# Shaping a nanobody against the Spo0A C-terminal domain

The target is the C-terminal domain of Spo0A, a sporulation initiation factor from Bacillota, or part of it. Spo0A is best known as the master regulator that commits these bacteria to forming spores.

The site is mostly helical. Its greasy surface includes L13, I28, I63, I66, V70, F46 and W47, and around it lie charged and polar residues such as K5, K17, E27, D40, Q42 and K71. The binder is a nanobody, which reaches the target mainly through three loops, CDR1, CDR2 and CDR3. Residues are numbered sequentially along each chain, not by an antibody scheme.

All structures and outcomes here were computed, not measured in the laboratory. In each round, mutations were made to the best design so far, the parent.

Target sequence: MDTAKAKKALKKLAKQKGISERAVRQEIEIAIQEAMKSPDPQAQAFWKSIPHKGEQPTPEEVITYIADMVKE

Starting nanobody, the first parent: EVQLVESGGGLVQPGGSLRLSCAASGSAVFPLVSAWYRQAPGKGRELVAGINLLDETNYADSVKGRFTISRDNAKNTLYLQMNSLRPEDTAVYYCAFGVGFRRGYFPAGYWGQGTLVTVSS

Folding the sequences together gives this model.
């Protein structure tokens, strides 16, 4: 999984919002953690399908994964 | 707490245009994907258009060439420009902000209350 475009998008978002890239990453990480708690079976299947190295997907991994889904 | 508020719906004649807006209120919101869905009476909710943080877009075949999704990240606002409207576009339109996206399903995110679009002579 190539996350270079996702990293660039996060930097752009931080500039557009007028906050640090670290703050953007922290907010997205929190949103991912909350979304992963959903009891909805389709939500759980979505999260299990995302490739990730750690215990949960990083913002860059999630952004990269869903970008491929949206292109169609 | 985050709330999404759709606006811009209404009654319009066939061939007309409408621009829908979806404004996020509350705390800062960083959606990884944003989408418009619609639901006609007696039918299921269907994807109309989606956009990701890379500005890549996806449209239902029935709206391609007529509808345009866009967003303004500084204002936390999502838009849907609807041109060449047809009676079959009549539906309640919902916006969704989230961290995930799957065709026909938006597994994690916030939903708006909906705005009614009626296309009729």
């Amino acid at each position: 999984m190539d996350t270079a475009k996702a990293k660039k998008a996060l930097k752009k978002l931080a500039k557009q919002k007028g906050i640090s890239e670290r703050a953007v990453r922290q907010e997205i990480e929190i949103a991912i953690q909350e979304a992963m708690k959903s009891p909805d079976p389709q939500a759980q299947a979505f999260w299990k399908s995302i490739p990730h190295k750690g215990e949960q997907p990083t913002p860059e991994e999630v952004i990269t994964y869903i970008a491929d889904m949206v292109k169609e | 707490e985050v709330q999404l508020v759709e606006s811009g719906g209404g009654l319009v004649q066939p061939g007309g245009s409408l621009r829908l807006s979806c404004a996020a209120s509350g705390s800062a919101v960083f959606p990884l994907v944003s989408a418009w869905y619609r639901q006609a009476p007696g039918k299921g909710r269907e994807l109309v258009a989606g956009i990701n943080l890379l500005d890549e877009t996806n449209y239902a075949d029935s709206v391609k060439g007529r509808f345009t999704i866009s967003r303004d990240n500084a204002k936390n606002t999502l838009y849907l420009q609807m041109n060449s409207l047809r009676p079959e576009d009549t539906a309640v339109y919902y916006c969704a902000f989230g961290v995930g996206f799957r065709r026909g399903y938006f597994p994690a995110g916030y939903w708006g209350q909906g705005t009614l679009v009626t296309v009729s002579s």

## Round 1: F30→Y + D55→N + T57→P

With F30→Y in CDR1 and D55→N and T57→P in CDR2, the modelled interface was essentially unchanged, and the parent stayed. F30 had lain against the target's L13, K17, I19, E27 and I28; Y30 gave up L13 but reached V24. N55 lost the salt bridge that D55 had made with the target's K12, and P57 touched nothing lastingly. Tyrosine probably held its place because it is still aromatic.

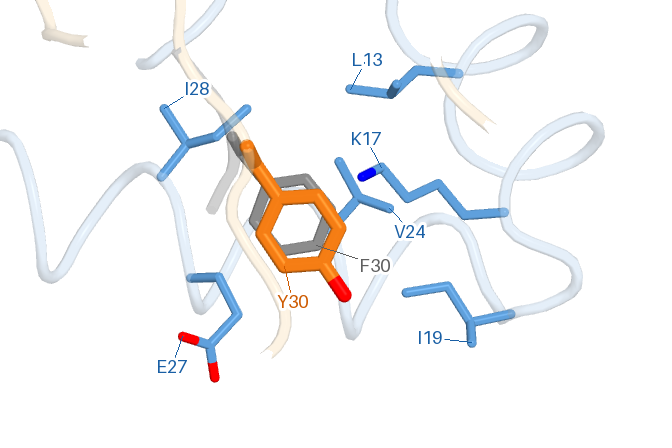
F30→Y beside the target's L13, K17, I19, V24, E27 and I28, with the old side chain in gray, the new one in orange and the target's residues in blue. Throughout, dashed lines are the polar contacts of just the one model drawn; some don't hold up in repeat predictions, and the text doesn't count them.

## Round 2: F101→Y + Y105→R

These two CDR3 mutations performed on a par with the parent in silico, so they were not carried forward. F101 had rested on the target's V70, whereas Y101 only grazed M69. Y105 had packed against Q42 and hydrogen-bonded to the backbone of A43; R105 kept just a faint touch on Q42. The contacts thinned without a matching drop in the prediction, and they do not explain why.

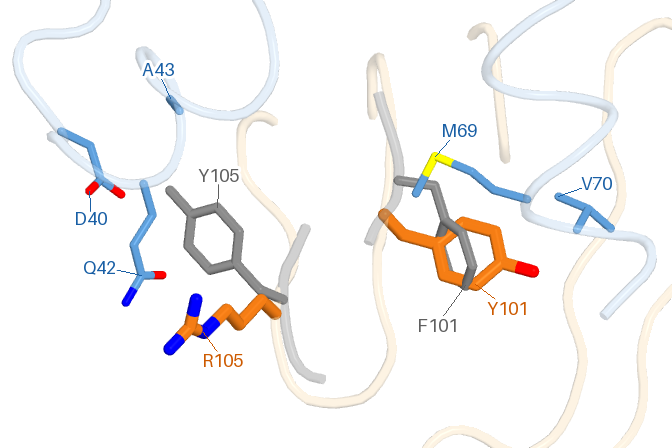
F101→Y and Y105→R near the target's D40, Q42, A43, M69 and V70.

## Round 3: F30→R + L54→V + F101→M

Combining F30→R in CDR1, L54→V in CDR2 and F101→M in CDR3 underperformed the parent in silico, and the parent stayed. The new complex was not modelled confidently enough for its contacts to be read. In the parent, F30 covered a largely greasy patch around the target's L13 and I28, L54 leaned on K5, and F101 on V70. A positive charge at position 30, close to the target's K17, may have been unwelcome, but the three changes cannot be separated.

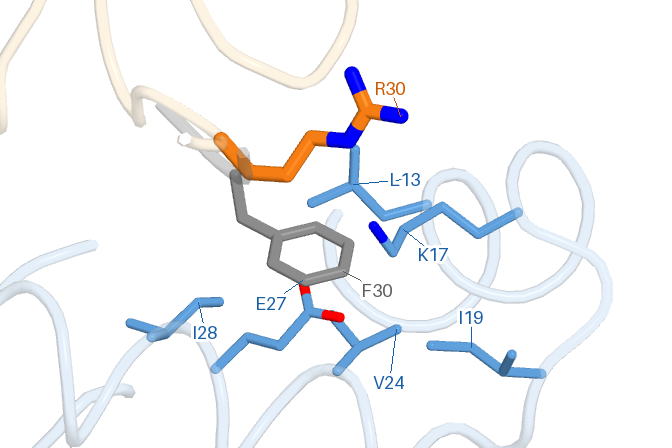
F30→R beside the target's L13, K17, I19, V24, E27 and I28.

## Round 4: L54→K + V99→A + F101→I

With L54→K in CDR2 and V99→A and F101→I in CDR3, the modelled interface deteriorated, and the parent was kept. Again the predicted pose was too uncertain to show new contacts. L54 had sat against the target's K5, V99 against A31 and W47, and F101 against V70. Lysine would bring like charge towards K5, while alanine offers less greasy surface than valine; either could have contributed.

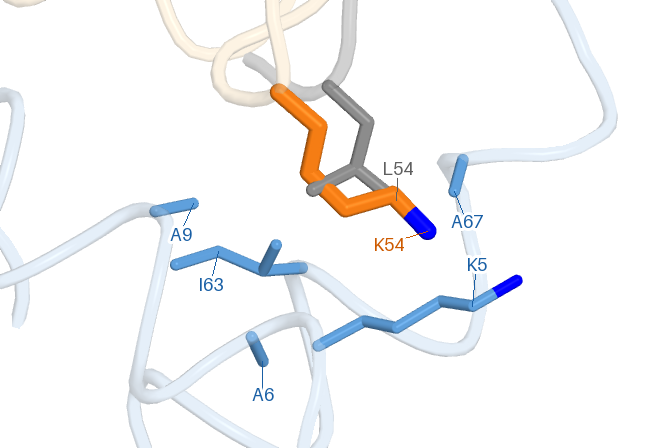
L54→K near the target's K5, A6, A9, I63 and A67.

## Round 5: N52→T + Y105→R + A108→G

N52→T in CDR2, joined by Y105→R and A108→G in CDR3, outperformed the parent in silico and became the new parent. N52 had touched only the target's V70; T52 spread over I66, A67 and V70, and the neighbouring E56 gained A67. Against that, R105 and G108 held no lasting contact, D55 lost its salt bridge with K12, and P107 came away from F46. Threonine's methyl group plausibly suits this greasy strip better than asparagine's amide, though the gain belongs to the trio.

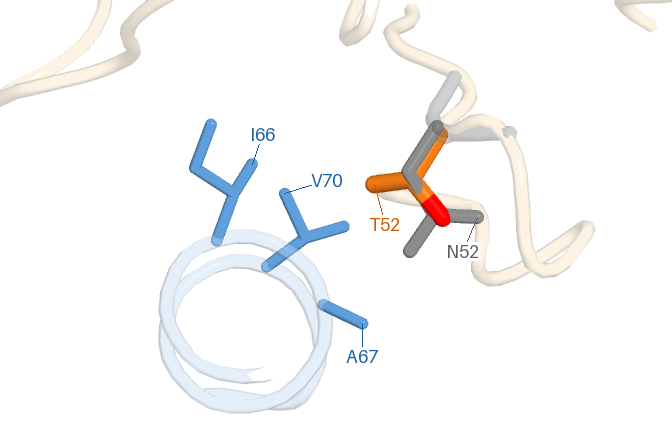
N52→T facing the target's I66, A67 and V70.

## Round 6: A28→S + F101→Y + R102→T

Adding A28→S in CDR1 and F101→Y and R102→T in CDR3 improved the modelled interface, and all three were carried forward. A28 had made no lasting contact, while S28 formed a hydrogen bond to the target's E27. Y101 traded packing on V70 for light touches on F46 and I66, and T102 kept only a faint contact with M69. The new polar contact at position 28 may have helped, but no variant isolates it.

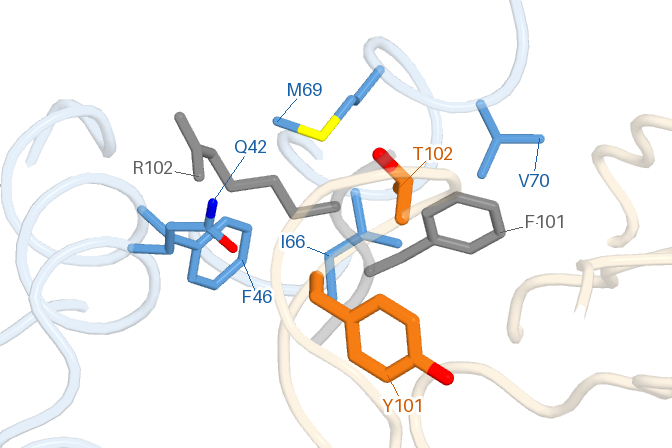
F101→Y and R102→T near the target's Q42, F46, I66, M69 and V70.

## Round 7: S28→G + L53→F + G100→R

This set, S28→G in CDR1, L53→F in CDR2 and G100→R in CDR3, fell far below the parent in silico and was dropped. No trustworthy pose emerged. The parent's S28 had bonded to the target's E27, L53 had nestled against A9, L13 and I63, and G100 had lightly met F46, W47 and I66. Large side chains replaced smaller ones at positions 53 and 100, so crowding is a reasonable suspicion.

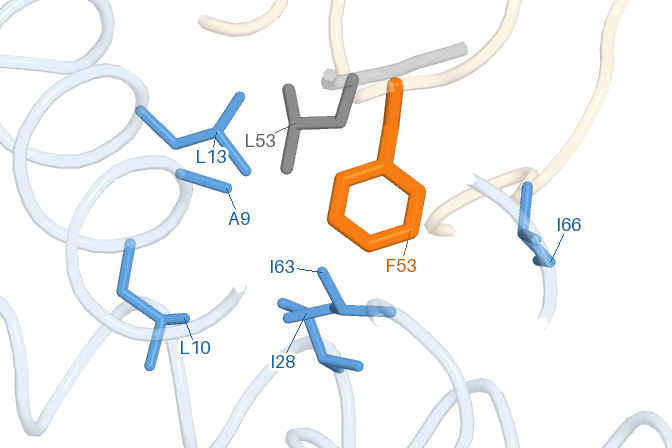
L53→F near the target's A9, L10, L13, I28, I63 and I66.

## Round 8: L32→N + V99→L + T102→A

With L32→N in CDR1 and V99→L and T102→A in CDR3, the design underperformed the parent in silico, and the parent stayed. L32 had packed against the target's I28, V62 and I63, but N32 held only I63. L99 actually gained I32 and W47 beside A31, while A102 lost a faint touch on M69 and framework N73 lost its backbone hydrogen bond to K17. A polar asparagine probably suits that greasy pocket poorly.

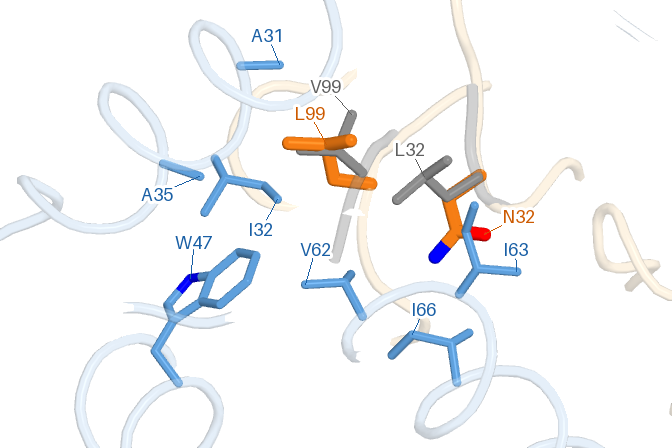
L32→N and V99→L near the target's A31, I32, A35, W47, V62, I63 and I66.

## Round 9: F30→I + R105→V

F30→I in CDR1 and R105→V in CDR3 together left the modelled interface level with the parent, which was retained. I30 kept the target's V24, E27 and I28 but let go of L13, K17 and I19. V105, like R105, only brushed Q42. Isoleucine is still greasy, which may be why the smaller footprint was tolerated.

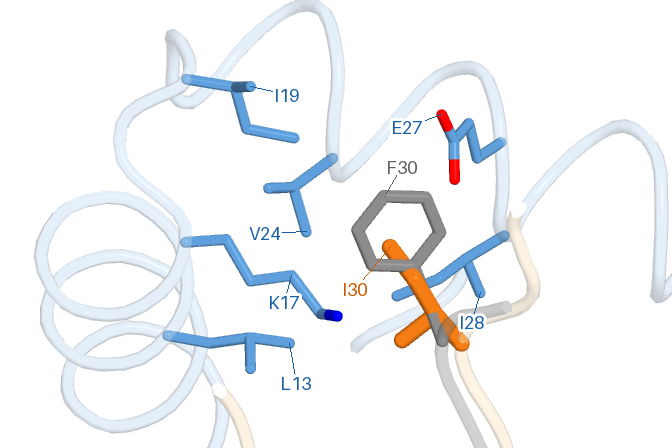
F30→I beside the target's L13, K17, I19, V24, E27 and I28.

## Round 10: L32→W + G100→Y + T102→Y

L32→W in CDR1, with G100→Y and T102→Y in CDR3, made the modelled interface much worse, and the parent was kept. W32 touched more of the target than L32 had, adding I32 and I66, and Y100 settled on F46. Y102 still only grazed M69. Yet the whole pose shifted, and F30 lost K17, I19 and E27. The added bulk may have pushed the binder out of its earlier fit.

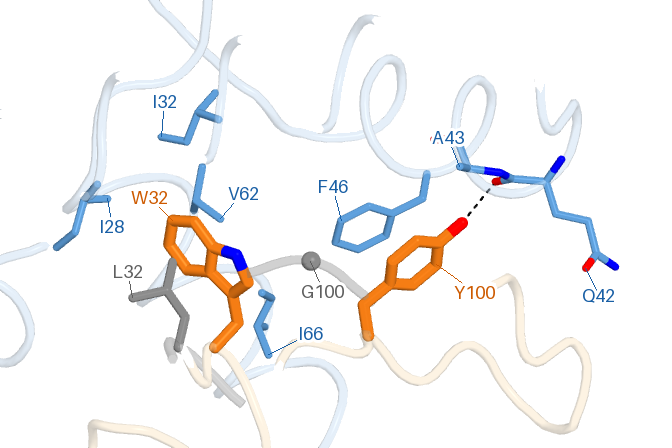
L32→W and G100→Y near the target's I28, I32, Q42, A43, F46, V62 and I66.

## Round 11: T52→I + R105→I

Pairing T52→I in CDR2 with R105→I in CDR3 underperformed the parent by a wide margin in silico, so neither was kept. I52 held the target's I66 and V70 but lost A67, while I105 packed on Q42. Elsewhere L54 gained K12 and L13, and P107 gained F46; F30 lost L13 and I28, and L53 lost L13. With gains and losses this mixed, the contacts do not account for so large a drop.

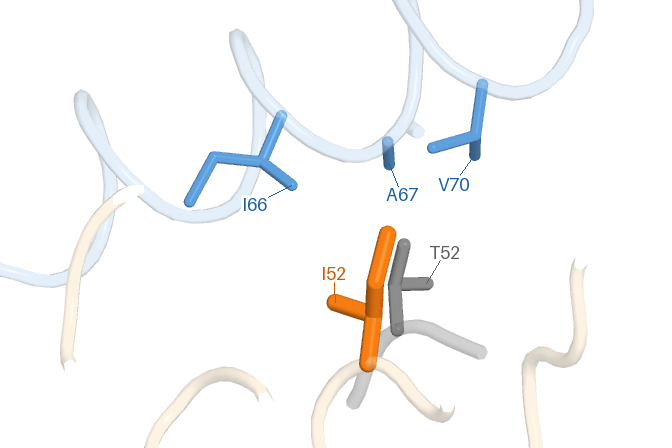
T52→I facing the target's I66, A67 and V70.

## Round 12: L53→I + E56→R + G100→V

L53→I and E56→R in CDR2, plus G100→V in CDR3, brought a large deterioration in the modelled interface, and the parent stayed. I53 kept the target's L13 and I63 but lost A9. V100 packed on F46. R56 still lay against A67 and K71, but now set positive charge beside positive charge, where E56 had offered the opposite. That repulsion probably hurt, though its share is unknown.

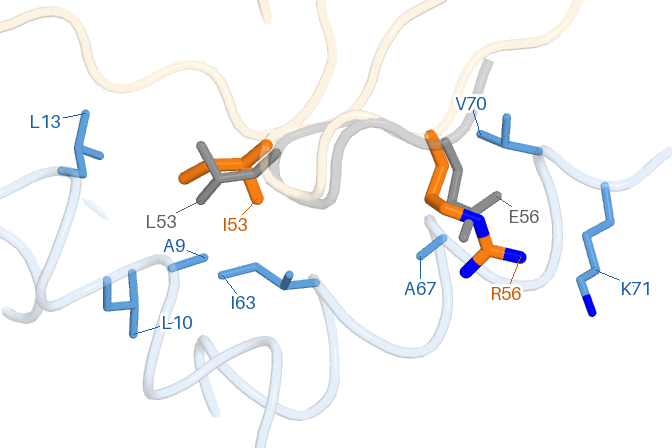
L53→I and E56→R near the target's A9, L10, L13, I63, A67, V70 and K71.

## Round 13: V29→F + P107→L

V29→F in CDR1 and P107→L in CDR3 outperformed the parent in silico and were carried forward. P107 had no lasting contact in that parent, whereas L107 packed against the target's A43 and F46. F29 exchanged a faint touch on K17 for an equally faint one on A31. Leucine's greasy side chain suits F46, a likely but unproven source of the gain.

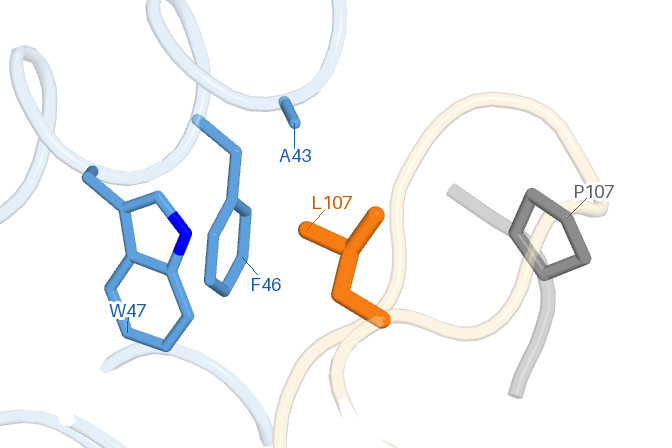
P107→L near the target's A43, F46 and W47, with the old binder laid onto the new pose.

## Round 14: S28→E + N58→K

After S28→E in CDR1 and N58→K in CDR2, the modelled interface improved, and both joined the parent. S28 had rested on the target's E27; E28 instead formed a salt bridge with K17. K58 kept only a slight touch on V70, where N58 had packed. The pairing of opposite charges at position 28 is the likelier help, since contact at position 58 shrank.

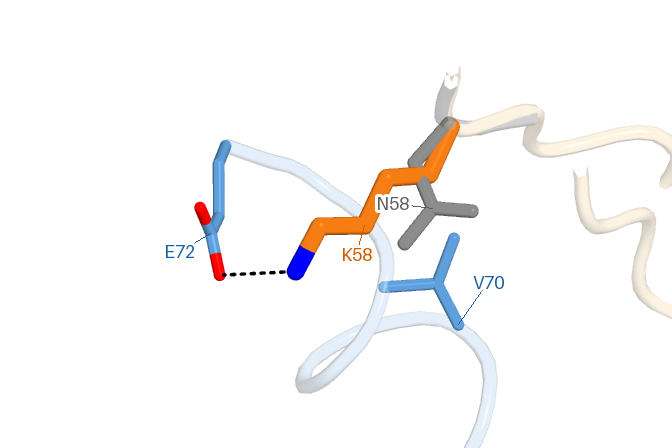
N58→K near the target's V70 and E72.

## Round 15: E28→S + E56→D

Reverting E28→S in CDR1 while making E56→D in CDR2 underperformed the parent in silico, and the parent stayed. S28 returned to E27 and gave up the salt bridge with the target's K17. D56 formed a salt bridge with K71 but lost A67 and V70. T52 also lost A67, while N73 gained Q16 and V99 gained W47. Losing the charge pair with K17 may have cost more than the one with K71 returned.

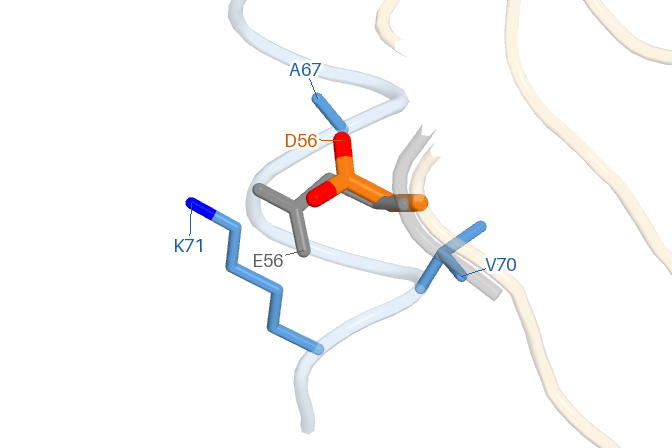
E56→D near the target's A67, V70 and K71.

## Round 16: E56→D + R103→G + F106→L

E56→D in CDR2, this time with R103→G and F106→L in CDR3, outperformed the parent in silico and became the new parent. D56 kept the target's A67 and K71 but lost V70. G103 grazed Q42 just as R103 had, and position 106 had no lasting contact before or after. V99 gained W47, while T52 lost A67. These small shifts do not clearly explain the improvement.

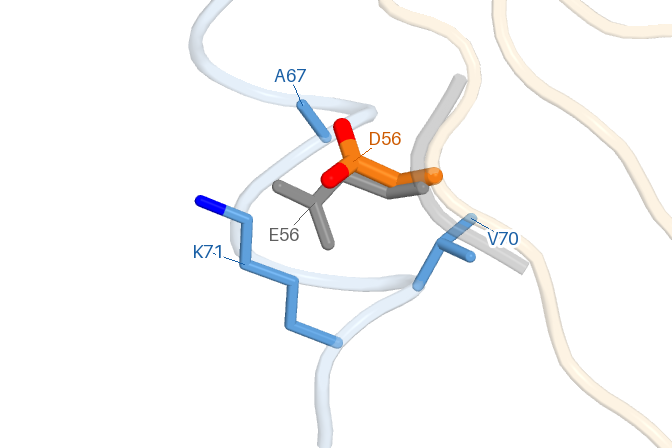
E56→D near the target's A67, V70 and K71, in the round that also changed positions 103 and 106.

## Round 17: F30→H + G100→A + G103→N

F30→H in CDR1, with G100→A and G103→N in CDR3, left the modelled interface far worse, and the parent was kept. H30 lost the target's L13 and I19 while holding K17, V24, E27 and I28. A100 packed on F46 and I66, but N103 lost its light touch on Q42, N73 its backbone hydrogen bond to K17, and T102 its contact with Q42. Histidine is more polar than phenylalanine, which may suit this patch less well.

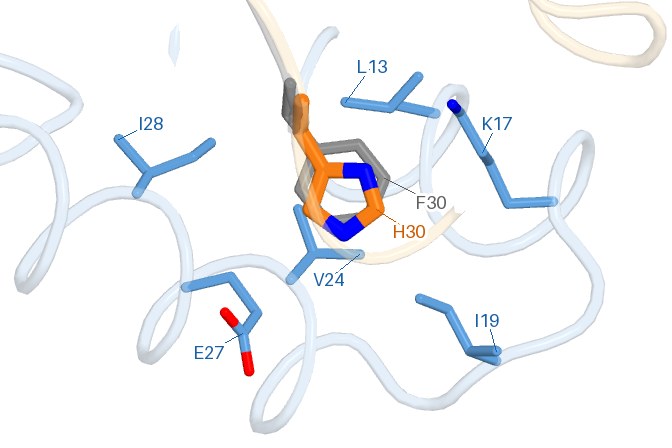
F30→H beside the target's L13, K17, I19, V24, E27 and I28.

## The final design

The parent from round 16 was the overall best, and it far outperformed the starting nanobody in silico. Its pose was predicted with confidence. In it, R105, which had made little contact in earlier parents, formed a salt bridge with the target's D40 and a hydrogen bond to Q42.

Final nanobody: EVQLVESGGGLVQPGGSLRLSCAASGSEFFPLVSAWYRQAPGKGRELVAGITLLDDTKYADSVKGRFTISRDNAKNTLYLQMNSLRPEDTAVYYCAFGVGYTGGRLLGGYWGQGTLVTVSS

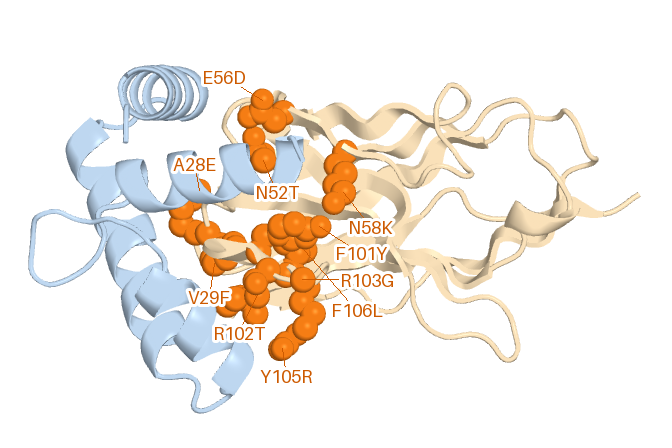
The whole final complex, with the target in pale blue, the binder in pale orange and the side chains that differ from the start as orange spheres.

## What this target wants from a binder

The predictions favor a greasy core with charges placed around it. In CDR1, position 30 wants a greasy or aromatic side chain: tyrosine and isoleucine held level, while the sets with arginine or histidine did worse. Leucine at 32 fits the pocket formed by the target's I28, V62 and I63; sets with polar asparagine or bulky tryptophan both lost ground. An acid at 28 can pair with the target's K17.

In CDR2, the favored choices are leucine at 53 and 54, threonine at 52, and an acid at 56 near the target's K71. Arginine at 56 is best avoided. The case for L53 is less certain, because both replacements came with a change at G100.

In CDR3, leucine at 107 suits the target's A43 and F46, and valine at 99 serves A31, I32 and W47. Glycine at 100 looks worth keeping: every set that replaced it, even with alanine, did far worse, though never alone. Arginine at 105 can reach the target's D40, but valine there held level in its pair, so the need for it is unsettled.

The broader lesson is that more contact did not always mean a better prediction. Tryptophan at 32 touched more of the target, yet its set fared much worse. The predictions favor side chains that match their surroundings in size, polarity and charge without disturbing the rest of the fit.